# Editing an antibody Fv against endoribonuclease L-PSP

The target was endoribonuclease L-PSP from Dikarya.

Target sequence: MARPSYHVYPGYAAGLSEGFNYSQSVRVGDRIEASGQGGWDRETGKIPEDALEEINQAFSNLDVALKDAGGNGLSQVYRLNLYITDMATLLEPAGEAMRKWFPNHRPLLTAVGVASLALPGMRVEIEAVALDLEGDKANEG

Starting Fv, numbered sequentially along each chain: VH: QVQLVQSGAEVKKPGASVKVSCKAFGYTFTDRDMHWVRQAPGQGLEWVGWINIKKGEAPYAQKFQGRVTMTRDTSISTAYMELSRLRSDDTAVYYCARLSKDVTLSAGDYWGQGTMVTVSS VL: DIQMTQSPSSVSASVGDRVTIACQASQSIYSFLNWYQQRPGKAPQLLIYKASTLQSGVPSRFSGSGSGTDFTLTINSLQPEDFATYYCQQSLMLPSTFGGGTKLEIK

Folding the sequences together gives this model.
Amino acid sequence: MARPSYHVYPGYAAGLSEGFNYSQSVRVGDRIEASGQGGWDRETGKIPEDALEEINQAFSNLDVALKDAGGNGLSQVYRLNLYITDMATLLEPAGEAMRKWFPNHRPLLTAVGVASLALPGMRVEIEAVALDLEGDKANEG
Amino acid sequence: QVQLVQSGAEVKKPGASVKVSCKAFGYTFTDRDMHWVRQAPGQGLEWVGWINIKKGEAPYAQKFQGRVTMTRDTSISTAYMELSRLRSDDTAVYYCARLSKDVTLSAGDYWGQGTMVTVSS
Amino acid sequence: DIQMTQSPSSVSASVGDRVTIACQASQSIYSFLNWYQQRPGKAPQLLIYKASTLQSGVPSRFSGSGSGTDFTLTINSLQPEDFATYYCQQSLMLPSTFGGGTKLEIK
Repeated sequence: MARPSYHVYPGYAAGLSEGFNYSQSVRVGDRIEASGQGGWDRETGKIPEDALEEINQAFSNLDVALKDAGGNGLSQVYRLNLYITDMATLLEPAGEAMRKWFPNHRPLLTAVGVASLALPGMRVEIEAVALDLEGDKANEG
Repeated sequence: QVQLVQSGAEVKKPGASVKVSCKAFGYTFTDRDMHWVRQAPGQGLEWVGWINIKKGEAPYAQKFQGRVTMTRDTSISTAYMELSRLRSDDTAVYYCARLSKDVTLSAGDYWGQGTMVTVSS
Repeated sequence: DIQMTQSPSSVSASVGDRVTIACQASQSIYSFLNWYQQRPGKAPQLLIYKASTLQSGVPSRFSGSGSGTDFTLTINSLQPEDFATYYCQQSLMLPSTFGGGTKLEIK
């Protein structure tokens, strides 16, 4: 039975993890799960003014969270949950970002409109589940 | 022991620039970032900006954008704040403060002694 | 920007008293709130971070409470060295902002 290993990538998100008492990602055997990632700058926490930039930053942060747990990032994601504050204005940019960040496969997607997200200025938050069979050699310890 | 030692008091005329230094002792300088905070006489604390010591990136408060530059020299464990086009309302004590952890969500756990900058005509 | 409002602006109290100081954020900052003590002529010193965690070396007569928008600093059994100005600071978002301060004067 594989025990969970919890991970926190450095920077602004490490402050969130400490302040809210949670982890950015978890690995259970070959499965890696990431907590919801917003579009914060990894050093400063600033949310981009441009919505597409925010969405792209959220995917970039998600990629980092998955790699921090020993995976290969977004290429291994099979399920996404996307939480957005304005479906009418954000769904099309989100679709563009899906094509950019998943060029070689089409993960499951649930997109949900929400009234608000945890940090001021957030319009998007993305959580993901990945399967890392390639990481067996890194975990053979 | 962690200690931040700032440069001495400065008297400047309006329109000039000032550069305040903050030398760090007792820890690995690149492991922690730094706030700059000012306090006008008889007033409260005002955040000026922050510098990532390892990378050198520095976000500033909007009111100082375009007039302030924060830098560091890691070879001598020293951070700098330069404020240009000084006005009389820039008269204040300027503090450097080390972040208790590696990001802005942390508190300033060690502070320099302060540098009085007086701007008068 | 997140505005921080402190009250009262000043308070007079006697040695041994219990004193409370309030800090209110313009929007939720969860528990991302720090408290500082500044003695006359000195730099601020960190007392409490994450709303309620005492910085190392701070006497146990200091305590912090609250979350969301409303926070309190409490000093139990006031001592002569506690004569100072106290500031709250939110550290959730840039720019990091401070309350206006509360000056504690000993009668």

All structures and effects on binding were computed by a model, not measured.

## Trial 1: light-chain Y30I

Light-chain Y30I, in CDR-L1, ranked far lower than the starting design, which remained the template. The tyrosine had rested against target F20 and A118 and hydrogen-bonded to the A118 backbone. Isoleucine has neither an aromatic ring nor a hydroxyl, so either loss could have mattered. The model could not place this variant reliably, leaving its contacts unknown.

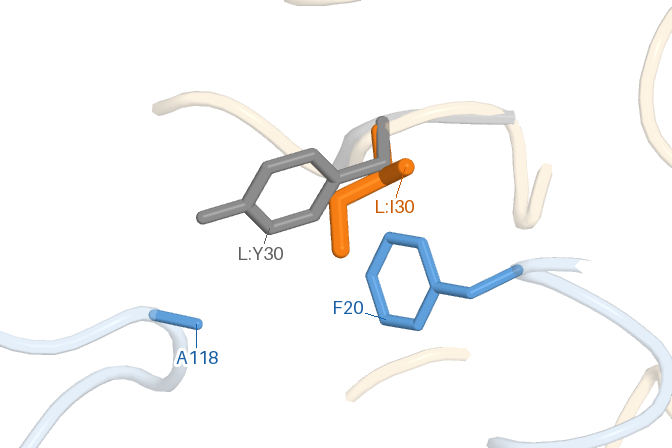
Light-chain Y30I is overlaid on the earlier design's pose, with the old side chain in gray, the new one in orange, and target F20 and A118 in blue. Dashes in these pictures mark polar contacts in a single prediction; the description keeps to bonds found in a majority of the models.

## Trial 2: heavy-chain L105K and light-chain M93F

With heavy-chain L105K in CDR-H3 and light-chain M93F in CDR-L3, predicted affinity was much lower, and neither edit was kept. The leucine had lain against helical target residues Y12 and G15, and the methionine against target P120. No dependable complex emerged for the variant. Burying a lysine's charge may have been costly, or the rigid phenylalanine may have fitted poorly, but the trial did not separate these possibilities.

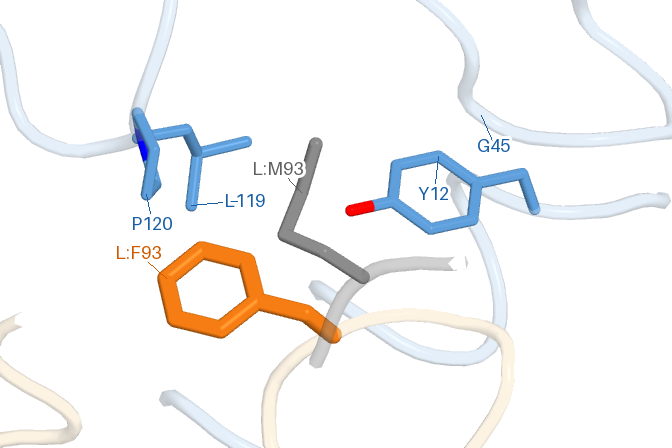
Light-chain M93F is shown with target Y12, G45, L119 and P120.

## Trial 3: heavy-chain V103T

Heavy-chain V103T, in CDR-H3, came out ahead in the prediction and entered the template. Valine had only grazed target G11 and G15, whereas threonine settled against G15. The two side chains are similar in shape, but threonine replaces a methyl with a hydroxyl. A small polar group plausibly suited a surface where glycines leave the target's backbone accessible.

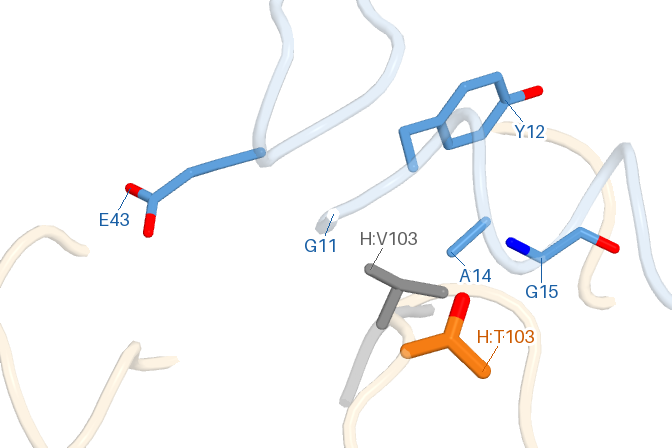
Heavy-chain V103T is shown with target G11, Y12, A14, G15 and E43.

## Trial 4: light-chain Y30V

Light-chain Y30V made the Fv much less likely to bind, by the model, and was set aside. The edit removed the ring that had met target F20 and A118, along with its hydrogen bond, and the variant's placement was uncertain. Valine thus fared like isoleucine, suggesting that a branched aliphatic side chain could not stand in for this tyrosine.

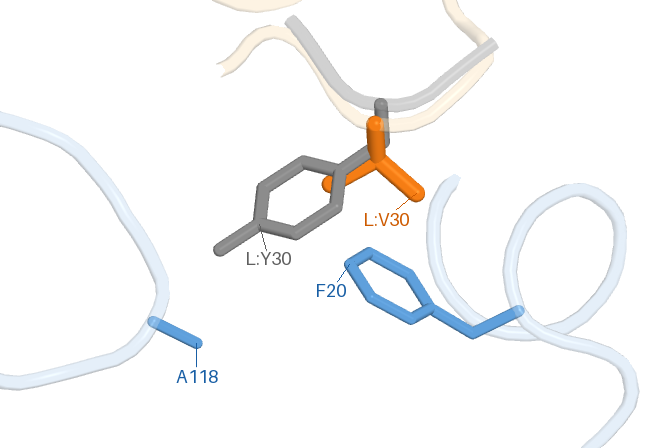
Light-chain Y30V appears beside target F20 and A118.

## Trial 5: heavy-chain K101T and light-chain L92Y

Combining heavy-chain K101T in CDR-H3 with light-chain L92Y in CDR-L3 gave a far lower rank, so the template stood. The lysine had formed a salt bridge with target E18. The leucine had touched target L119 and P120, while its backbone hydrogen-bonded to target Y12. Threonine cannot supply the charge, and tyrosine may have crowded the target loop. With two edits and no trustworthy structure, the cause remained unresolved.

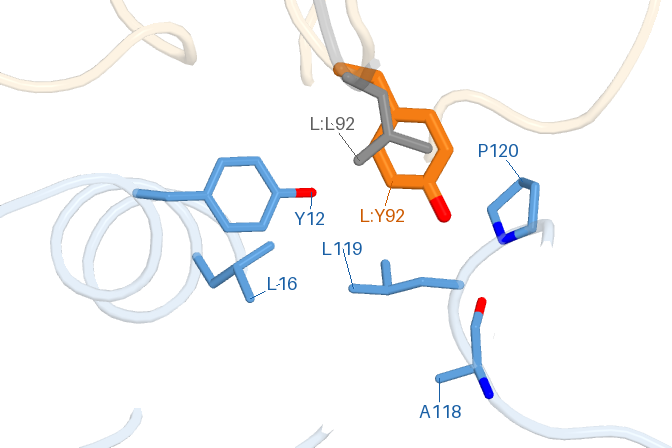
Light-chain L92Y is drawn with target Y12, L16, A118, L119 and P120.

## Trial 6: light-chain Y30W

Light-chain Y30W came out behind the template in the prediction and was not retained. Tryptophan preserved the packing against target F20 and A118 but lost the hydrogen bond to the A118 backbone. The setback was smaller than with isoleucine or valine. Together, the three replacements suggested that an aromatic ring supplied much of this position's value, with tyrosine's hydroxyl or its particular fit adding more.

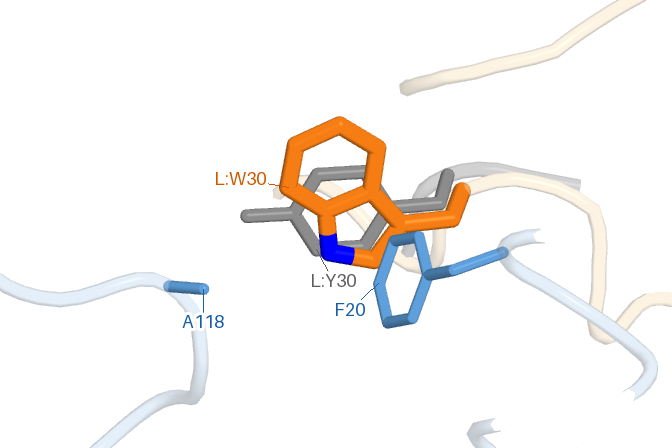
Light-chain Y30W is shown next to target F20 and A118.

## Trial 7: light-chain K50R

Predicted affinity was higher with light-chain K50R, in CDR-L2, and the edit was carried forward. Arginine kept lysine's salt bridge with target E18 and also packed against that residue. Its longer reach and broad guanidinium group may have engaged the glutamate more fully. Elsewhere, heavy-chain E57 now lay near target D41, bringing two negative charges together.

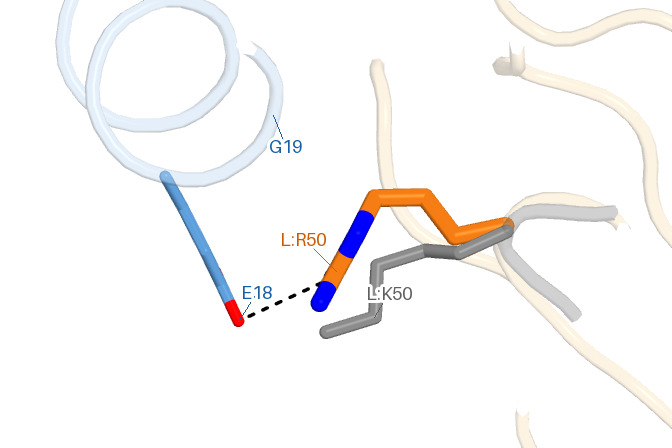
Light-chain K50R appears with target E18 and G19.

## Trial 8: heavy-chain E57T and D102P

The variant with heavy-chain E57T in CDR-H2 and D102P in CDR-H3 ranked far higher and became the template. Threonine removed the negative charge near target D41 and made a hydrogen bond to target E43. Proline, like the aspartate before it, only brushed target G11, though it may have stiffened CDR-H3. Both edits removed an acid from a binder facing an acidic site, so reduced repulsion was a plausible explanation. Neither could be credited alone.

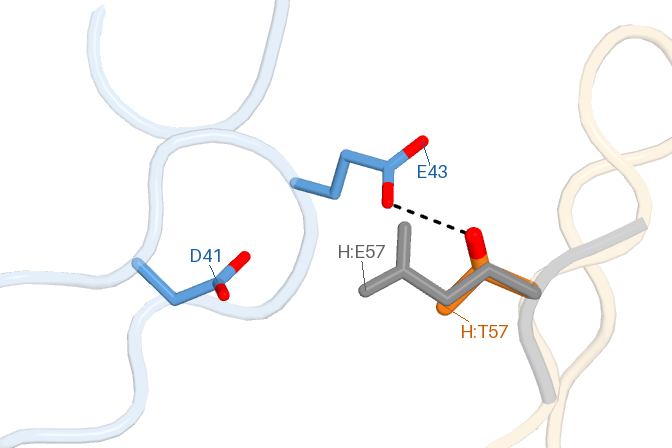
Heavy-chain E57T is drawn beside target D41 and E43.

## Trial 9: heavy-chain T103Y and light-chain L94T

Heavy-chain T103Y and light-chain L94T together fell far behind in the prediction and were dropped. In the template, heavy-chain T103 touched target G15 and hydrogen-bonded to the backbone of target G11. Tyrosine gave up that bond, spread across target A14, G15 and E18, and hydrogen-bonded to E18.

In CDR-L3, the new threonine exchanged leucine's packing on target T44 for a hydrogen bond to its backbone and contact with target K46. The contacts did not readily explain so large a decline, although the new polar bonds may not have repaid the cost of displacing water.

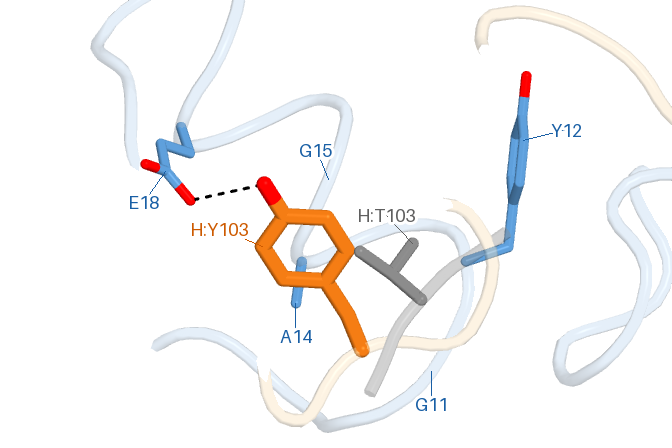
Heavy-chain T103Y is shown with target G11, Y12, A14, G15 and E18.

## Trial 10: heavy-chain P102R and T104Q

By the model, heavy-chain P102R and T104Q, both in CDR-H3, left the Fv much less likely to bind, and the template was unchanged. Arginine, like proline, scarcely reached target G11. Threonine had skimmed target Y12, E43 and T44, whereas glutamine packed against Y12 and hydrogen-bonded to the T44 backbone.

Other contacts shifted too. Heavy-chain N52 lost its hydrogen bond to target E43, while heavy-chain K55 gained packing there. Light-chain R50 traded its salt bridge and packing with target E18 for a hydrogen bond to the backbone of target G19. The pair may therefore have altered how the whole Fv sat.

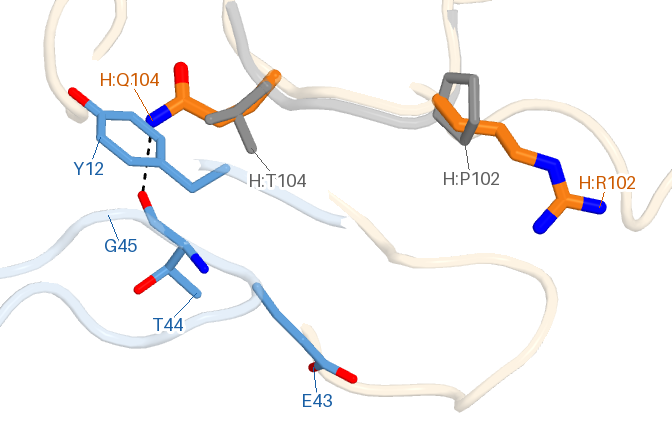
Heavy-chain T104Q and P102R appear with target Y12, E43, T44 and G45.

## Trial 11: light-chain Q27N and L94F

Light-chain Q27N in CDR-L1 and L94F in CDR-L3 lowered predicted affinity and were not adopted. The shorter asparagine still touched target P120, and phenylalanine kept the contact with target T44 while adding K46. Light-chain M93 gained contact with target L119, but light-chain L92 lost target P120, and light-chain R50 lost its packing and salt bridge with target E18. These indirect losses may have outweighed the gains, though which edit caused them was unclear.

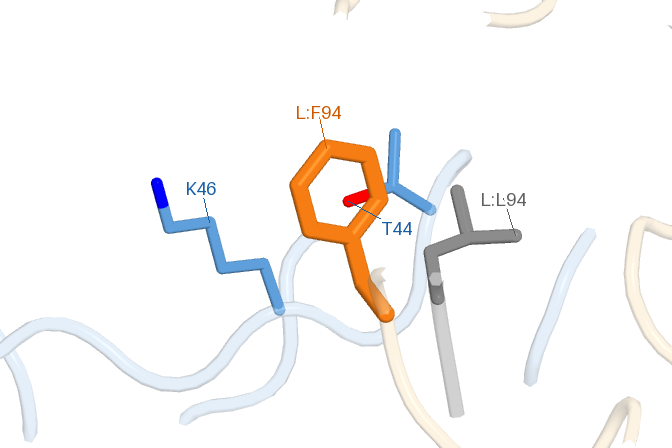
Light-chain L94F is drawn with target T44 and K46.

## Trial 12: heavy-chain K55H

Heavy-chain K55H, in CDR-H2, ranked about level with the template, which kept its lysine. Histidine replaced the salt bridge to target E43 with a hydrogen bond and packing against the same residue. Either these contacts compensated, or the salt bridge had contributed little.

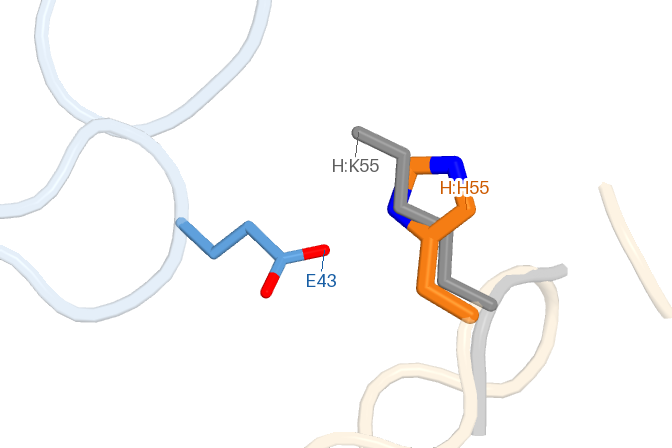
Heavy-chain K55H is shown beside target E43.

## Trial 13: heavy-chain W50R

Predicted affinity was far lower with heavy-chain W50R, in CDR-H2, so tryptophan stayed. Its broad ring had lain against target E43 and T44. Arginine lost that packing and formed a salt bridge with E43, while heavy-chain K55 lost its own bridge and heavy-chain N52 gained contact with the same glutamate. A flat packing surface apparently mattered more here than a complementary charge.

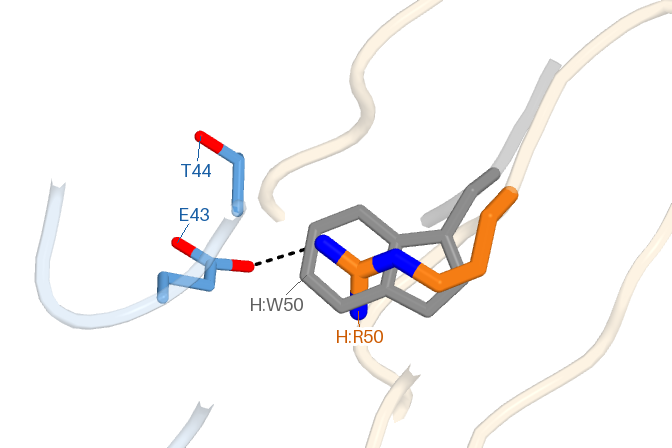
Heavy-chain W50R appears with target E43 and T44.

## Trial 14: heavy-chain K55D

Heavy-chain K55D left predicted affinity essentially unchanged and was not carried forward. The salt bridge with target E43 gave way to two neighboring negative charges, so the contacts alone would have suggested a penalty. Alongside the histidine result, this implied that the bridge added little, perhaps because water screened the charges.

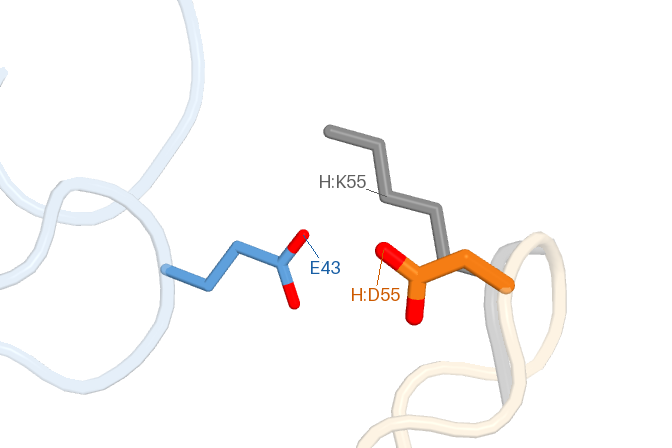
Heavy-chain K55D is drawn next to target E43.

## Heavy-chain E57T, D102P and V103T with light-chain K50R

The best design was the template established in trial 8. It carried these four edits, ranked far higher than the start, and had a confidently predicted interface.

Final sequence: VH: QVQLVQSGAEVKKPGASVKVSCKAFGYTFTDRDMHWVRQAPGQGLEWVGWINIKKGTAPYAQKFQGRVTMTRDTSISTAYMELSRLRSDDTAVYYCARLSKPTTLSAGDYWGQGTMVTVSS VL: DIQMTQSPSSVSASVGDRVTIACQASQSIYSFLNWYQQRPGKAPQLLIYRASTLQSGVPSRFSGSGSGTDFTLTINSLQPEDFATYYCQQSLMLPSTFGGGTKLEIK

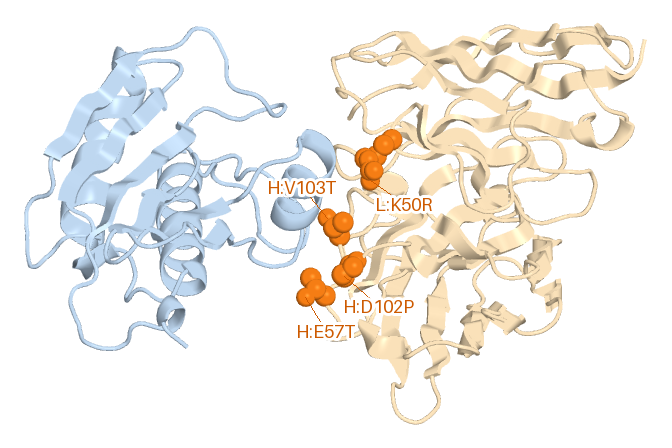
The whole final complex is shown with the target in pale blue, the binder in pale orange, and side chains that differ from the start as orange spheres.

## What the predictions favored

The predictions favored aromatic side chains at two positions: light-chain Y30 against target F20 and A118, and heavy-chain W50 against target E43 and T44. Along the target helix, they preferred a small polar threonine at heavy-chain 103 and an arginine at light-chain 50, which shared target E18 with heavy-chain K101. Neutral heavy-chain T57 and P102 were jointly preferred to acids.

Heavy-chain L105 and light-chain L92, M93 and L94 supplied aliphatic packing that appeared worth preserving, although each was changed only alongside another edit. Heavy-chain 55 tolerated lysine, histidine or aspartate.

By the model, the changes to avoid were replacing either aromatic anchor and adding bulk in CDR-H3 or CDR-L3 that gained new contacts at the expense of established ones.